Designing a minibinder against a Methanobacterium iron-sulfur binding protein

A tyrosine flanked by glycines marked one loop of our site on the target, an iron-sulfur binding protein from Methanobacterium. Neighbouring helices added a mixture of hydrophobic and charged side chains.

Target sequence: MTSKGQKTCSDTNSAGVSDPMRIRAHHLLCMQGFQGYGYTKDFALHMLKVVDHIINNPLCELDIITGCDEICMHCPHKVGEICYKKPHADENIKKMDLTVLEKLGMLEGSKVKAGKIFEEVNQSFKTREDAREVCGNCLWLDKCLWFMRKPI

Starting minibinder, 90 residues: DEEVEEEIERIVRSIASSGRNISVLIYDEENDNFYFFVFPFDRNRSLEDIVRDFSRDARLFLRSPRMSRRARRRALRQILRALRRLRRRQ

The predicted pose of the binder on its target:
């Protein structure tokens, strides 16, 4: 009888054998409410894989960054490390990331366990007003389940 | 749909302390769109808060704008399937 191998971010090459998974800060919010509007089927399926990996591997370490991350890897608007969805999109998205880091009390490059991160986000963003500090100009705000379930 | 809501509540109560989360992806062919449902169980919250929040979030998801009736039925089945699978794994 053979035992099954342990699957974690640090144990397999699913995210790089020794490397934490890189997640840009504002995606910690979007993962919880993304609905696919304006994106391709391939991107949506990749987003699901990343989200499922995070929620099923609580011991996985995440490297919280302000540039393109694991989710961006399949974004149709990415060229290299820069988002070109619309003029100045990368600069604006980076400002969102920096705001999330400030609200969480974290610095860029901080490591966190996947099993704790959504809880920490939701504790720092309890109301729609809190969320608007990051997402106030998001085109999809009225369709985001994470935002819509927050109290006014 | 009260009997479905009661089954969802019952399962959520049984798995709330598991420390696990669920996710569901639905493709709606009629609208060529995707809908995600992600619920991270928060161990710092009471069981009653978790149950209330899950039920609210599931209702919001199932009432997503422009989600077709067929996609909604599939979404409900997939939520139940995910919950039942998680219950069996504990």
């Amino acid at each position: 009888m053979t035992s099954k191998g342990q699957k974690t971010c640090s144990d397999t090459n699913s995210a790089g054998v020794s490397d934490p998974m890189r997640i840009r800060a504002h995606h910690l919010l979007c993962m919880q409410g993304f609905q696919g509007y304006g994106y391709t089927k391939d991107f949506a399926l990749h987003m699901l894989k990343v989200v499922d990996h995070i929620i099923n591997n609580p011991l996985c370490e995440l490297d919280i960054i302000t540039g393109c991350d694991e989710i961006c890897m399949h974004c149709p608007h990415k060229v290299g490390e820069i988002c070109y969805k619309k003029p100045h999109a990368d600069e604006n998205i980076k400002k969102m990331d920096l705001t999330v880091l400030e609200k969480l009390g974290m610095l860029e490059g901080s490591k966190v366990k996947a099993g704790k991160i959504f809880e920490e986000v939701n504790q720092s963003f309890k109301t729609r007003e809190d969320a608007r500090e990051v997402c106030g100009n998001c085109l999809w705000l009225d369709k985001c389940l994470w935002f819509m379930r927050k109290p006014i | 749909d009260e009997e479905v809501e009661e089954e969802i509540e019952r399962i959520v109560r049984s798995i709330a302390s598991s420390g696990r989360n669920i996710s569901v992806l639905i493709y709606d062919e009629e609208n060529d769109n995707f809908y995600f449902f992600v619920f991270p169980f928060d161990r710092n919250r009471s069981l009653e808060d978790i149950v209330r929040d899950f039920s609210r979030d599931a209702r919001l998801f199932l009432r997503s704008p422009r989600m077709s009736r067929r996609a909604r039925r599939r979404a409900l089945r997939q939520i139940l399937r995910a919950l039942r699978r998680l219950r069996r794994r504990q």

All structures and outcomes were computed from predicted complexes, and none was measured.

1. We began with I22→V + R56→F + D57→N. On the binder's first strand, I22 had grazed target I55. On its second helix, R56 had brushed target R149, while D57 formed a salt bridge with that arginine. Applied to the starting design, the substitutions were predicted to disfavor binding. No reliable pose emerged. Neutralizing the aspartate may have contributed, but its effect could not be separated from the others.

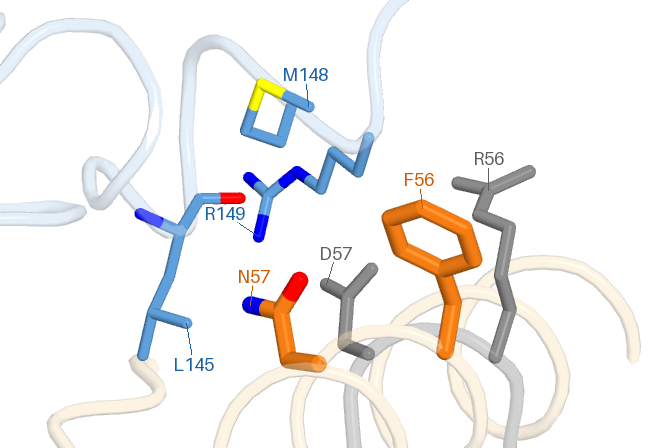
Binder R56→F + D57→N near target L145, M148 and R149, with old side chains gray, new ones orange and target residues blue. These views use one predicted model apiece and draw its polar contacts as dashes; some don't hold up in repeat predictions, and the text doesn't count them.

2. Next came F36→K + P40→A + D57→N. Binder F36, on the second strand, had rested against target F34, A44, M47 and L48. Loop residue P40 had skimmed target Q32 and N122, and D57 had paired with target R149. Predicted affinity diminished versus the starting design. The variant could not be placed with confidence, perhaps because lysine put a charge into a hydrophobic patch.

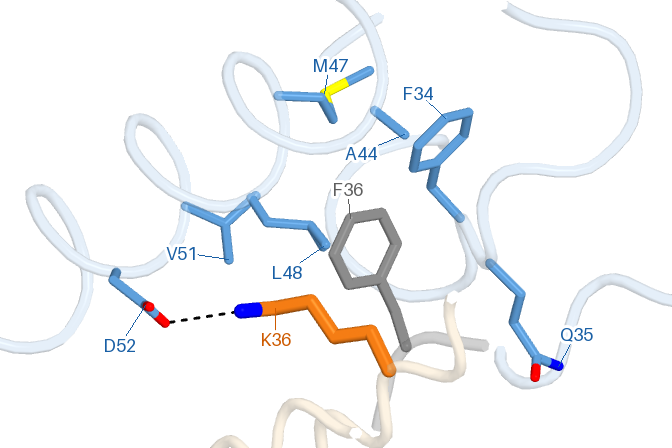
Binder F36→K among target F34, A44, M47 and L48.

3. S23→P replaced a first-strand serine that had hydrogen-bonded to target D52. With this substitution, the binder was expected to hold the target more loosely. Its position became uncertain. Proline lacks both a hydroxyl and a backbone amide hydrogen, so it probably cost that bond and disturbed the strand.

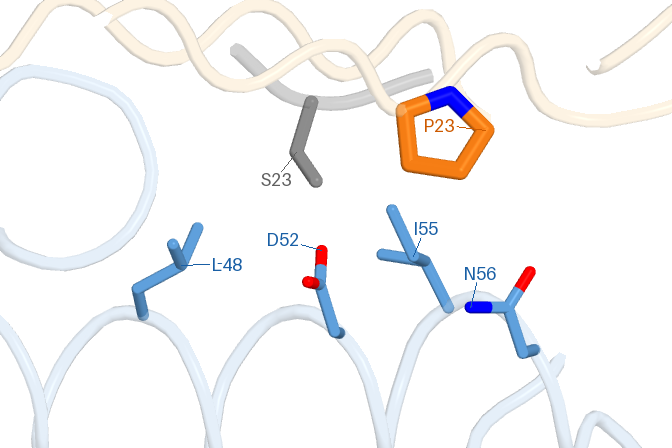
Binder S23→P, laid onto the earlier pose, near target L48, D52, I55 and N56.

4. In F36→Y + D42→L + D57→E, the phenylalanine had occupied the hydrophobic patch, loop residue D42 had sat near the like-charged target E119, and D57 had paired with target R149. Applied to the starting design, this set disfavored modelled binding. There was no dependable pose to explain why, and any relief of charge repulsion was evidently not enough.

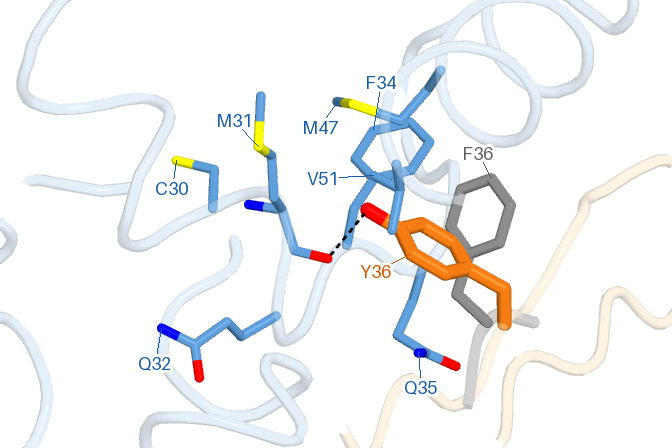
Binder F36→Y near target F34, Q35, M47 and V51.

5. N33→I + F36→E + D42→R changed residues that had touched the target's Y37, hydrophobic patch and E119, respectively. Computed affinity fell below that of the starting design. No convincing arrangement was found. Arginine could in principle complement target E119, but burying glutamate among nonpolar side chains may have cost more.

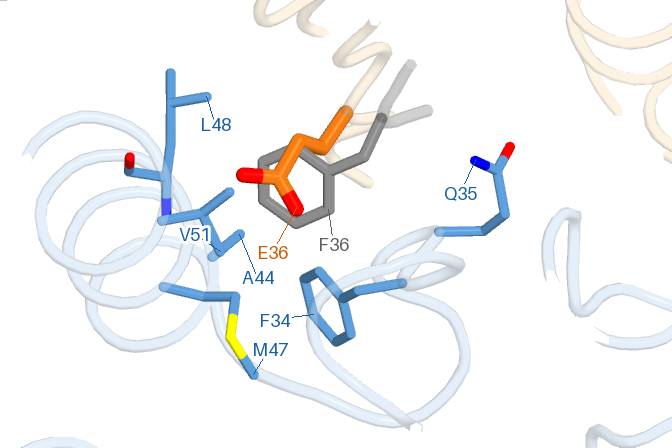
Binder F36→E among target F34, A44, M47 and L48.

6. M67→R altered a binder loop residue with no lasting target contact. Once it was made, the binder was predicted to bind more tightly, and this became the best design so far. The arginine made no lasting contact either, so the gain had no direct explanation. Elsewhere, binder Y27, F39 and D57 picked up packing against target K41, R149 and L145, respectively, while binder F36 lost a backbone hydrogen bond to target Q35.

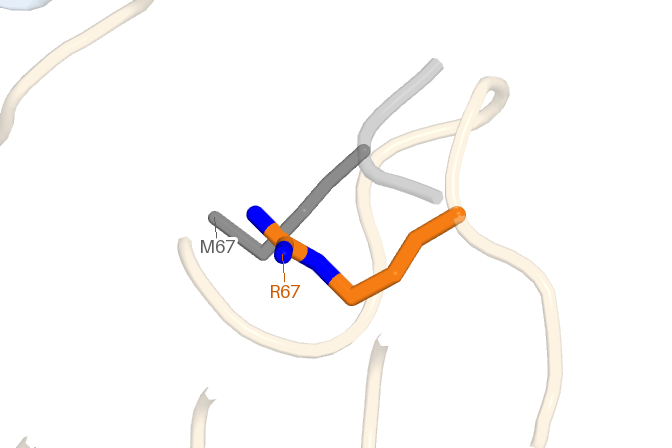
Binder M67→R, with the old binder laid onto the new pose and no target residue close enough to draw.

7. S23→P was then tried with R67 in place, where the serine had leaned on target I55. Applied to the best design so far, it strongly disfavored predicted binding. The pose was unresolved. Since the serine had shown no bond to target D52 here, the likelier problem was proline's effect on the strand.

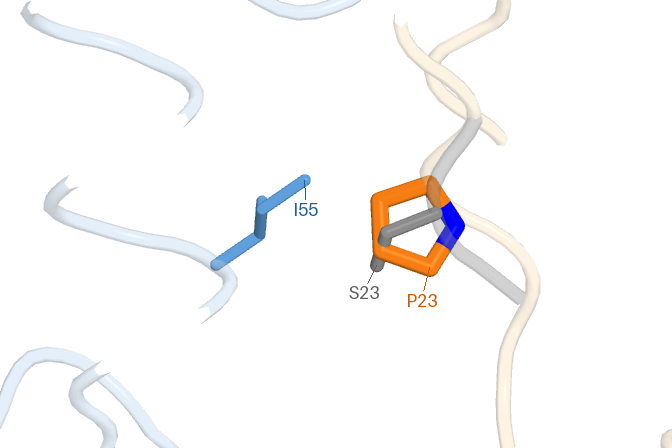
Binder S23→P, laid onto the earlier pose, beside target I55.

8. P65→S replaced a second-helix proline that by now had no persistent contact with the target. Predicted affinity improved over the best design so far, and S65 was carried forward with R67. The serine gained no steady partner, and binder Y27 left target K41. The contacts did not explain the result, though removing proline may have relaxed the end of the helix.

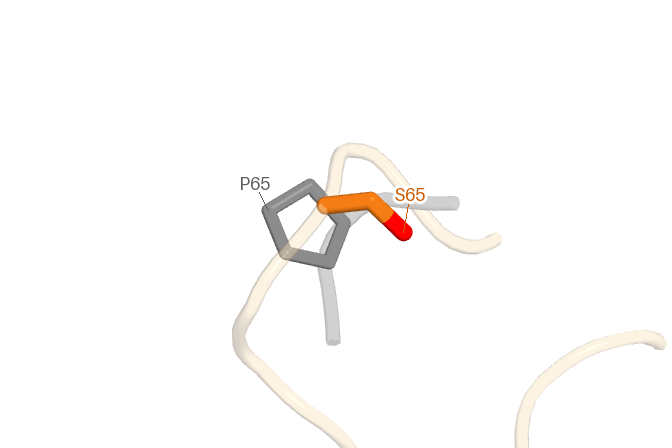
Binder P65→S, with no target residue close enough to draw.

9. In V4→I + R20→F + S23→P, neither V4 in the first helix nor R20 in a loop had engaged the target, while S23 had lightly touched target L48, D52 and I55. With these substitutions, the binder was expected to bind far more loosely. No trustworthy pose remained. The proline was the natural suspect, having been harmful on its own.

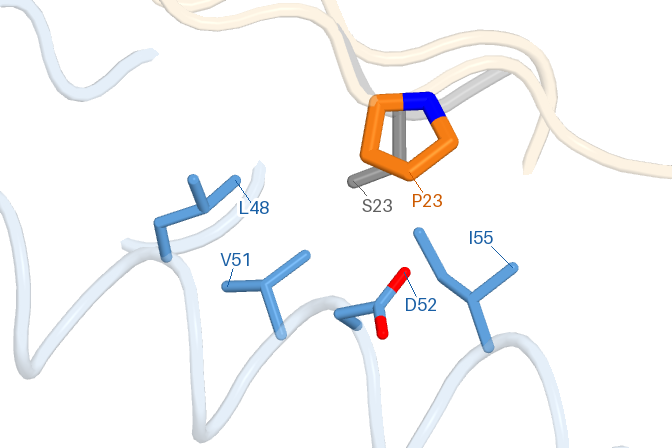
Binder S23→P near target L48, V51, D52 and I55.

10. S64→I enlarged a second-helix residue that had only grazed target Y37. Applied to the best design so far, it disfavored computed binding. The isoleucine reached target K143, and binder L60 and F61 settled against target L145, but binder F39, D53 and R56 lost their packing on target R149. In this setting, the exchange apparently did not pay.

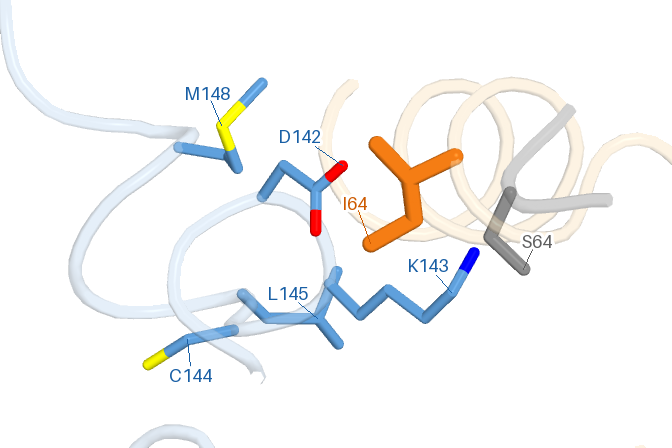
Binder S64→I near target K143, L145 and M148, with the old binder laid onto the new pose.

11. F36→Y, now alone, added a hydroxyl to the ring that had lain against target F34, A44, M47 and L48. Predicted affinity diminished versus the best design so far. The tyrosine lay instead along target L48, V51 and D52, hydrogen-bonding to the backbone of the last, and binder F34 lost target K41 and A44. The hydroxyl's need for a polar partner may have drawn the ring out of the patch.

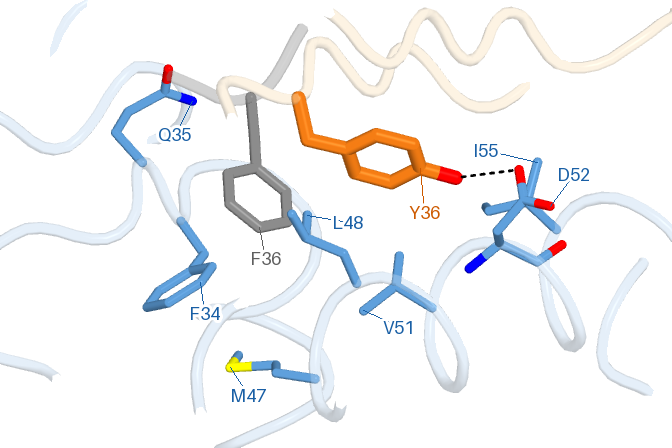
Binder F36→Y near target F34, L48, V51 and D52.

12. F34→N + F36→Q + V38→L changed one face of the second strand. Binder F34 had covered target K41 and A44, F36 the hydrophobic patch, and V38 target Q32 and V51. With this set, the modelled binder held the target far more loosely. L38 added target I55 and F118, but packing shrank to target A44 for N34 and target L48 for Q36. Losing nonpolar surface probably outweighed a new backbone bond between binder Q36 and target F34.

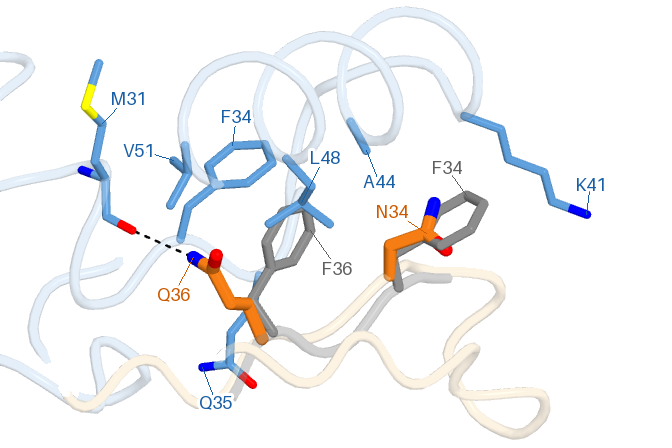
Binder F34→N + F36→Q near target F34, K41, A44 and L48.

13. In F36→I + D57→T + S64→I, the phenylalanine had filled the hydrophobic patch, the aspartate had touched target L145 and paired with target R149, and the serine had brushed target Y37. Applied to the best design so far, the combination strongly favored predicted binding, and all three were kept. Binder I36 packed against target F34, M47 and L48 and bonded backbone to backbone with that phenylalanine. T57 kept target L145 without the salt bridge, I64 met target K143, and binder N33 gained hydrogen bonds to target Q35 and G36. Isoleucine suits strands and may have helped the backbones pair while keeping the patch nonpolar. No substitution could claim the credit alone, however, and S64→I by itself had been unfavorable.

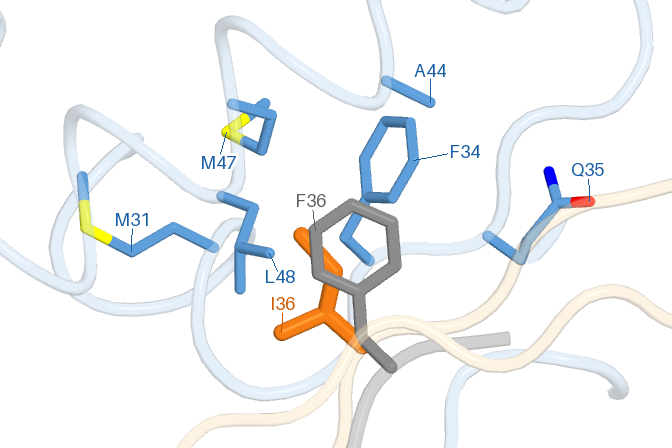
Binder F36→I among target F34, Q35, M47 and L48.

14. S23→P was applied to this new background, where the serine had hydrogen-bonded to target D52. Computed affinity dropped sharply versus the best design so far. The proline touched target I55, but the binder shifted: its N21 lost hydrogen bonds to target I55 and N56, and its L25 left target L45. This suggested a disturbance spreading along the strand.

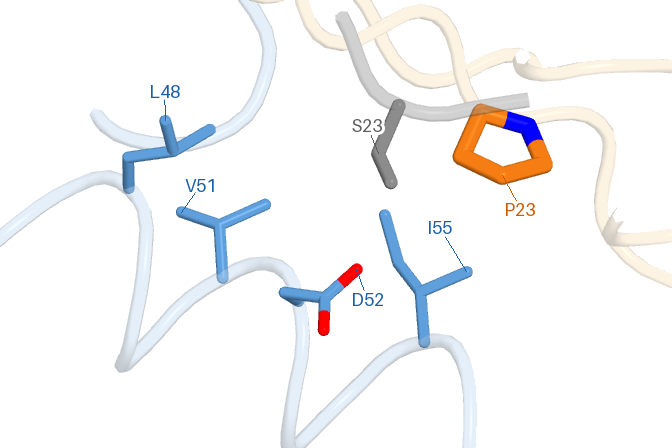
Binder S23→P beside target L48, V51, D52 and I55.

15. In F34→L + P40→L + R66→M, binder F34 had packed against target K41 and A44 and paired its backbone with target G36. In the binder's loops, P40 had just reached target F118, and R66 had no regular partner. Once these changes were made, the binder was predicted to bind more tightly, and they were retained. L34 preserved the phenylalanine's contacts, L40 settled against target I55 and F118, and M66 remained unengaged. Binder Y35 gained a hydrogen bond to target Y37 and binder D53 a salt bridge to target R149, while binder N33 lost its bonds to target Q35 and G36. The added packing at position 40 was a plausible cause, though it was not isolated.

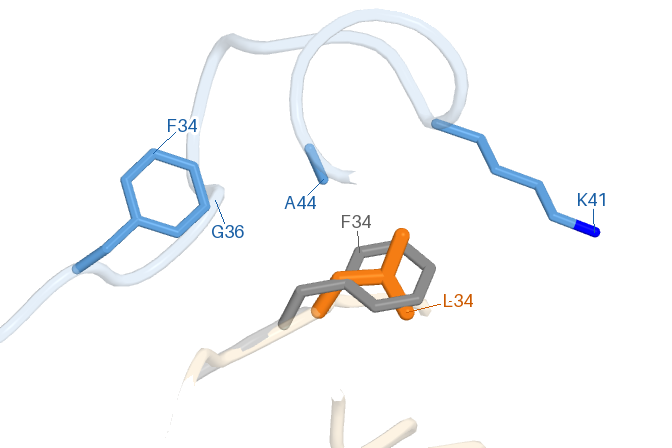
Binder F34→L near target F34, G36, K41 and A44.

The best design overall carried F34→L + F36→I + P40→L + D57→T + S64→I + P65→S + R66→M + M67→R, and was predicted to bind far better than the start, with a confidently modelled interface.

Final sequence: DEEVEEEIERIVRSIASSGRNISVLIYDEENDNLYIFVFLFDRNRSLEDIVRDFSRTARLFLRISMRSRRARRRALRQILRALRRLRRRQ

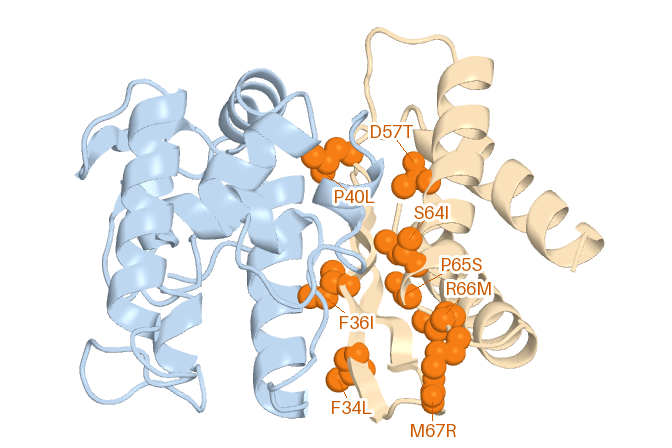
The final complex, with the target pale blue, the binder pale orange and side chains that differ from the start as orange spheres.

What, then, did this target want? The predictions favored a binder strand that paired its backbone with target F34 and G36 and offered nonpolar side chains. These were leucine or phenylalanine at binder position 34 and, in the best combination, isoleucine at 36 against target F34, M47 and L48. Leucine at binder 40 extended that surface to target I55 and F118, while serine at 23 supplied a small polar partner for target D52.

On the binder's second helix, the favored design covered target L145 with T57, L60, F61 and I64, and met target R149 with the acidic D53, although I64 was accepted only in combination. Serine at binder 65 and arginine at 67 helped without steady contact. The predictions argued against proline at binder 23, and against every variant that put a charged or polar group at 36, even the single hydroxyl of tyrosine.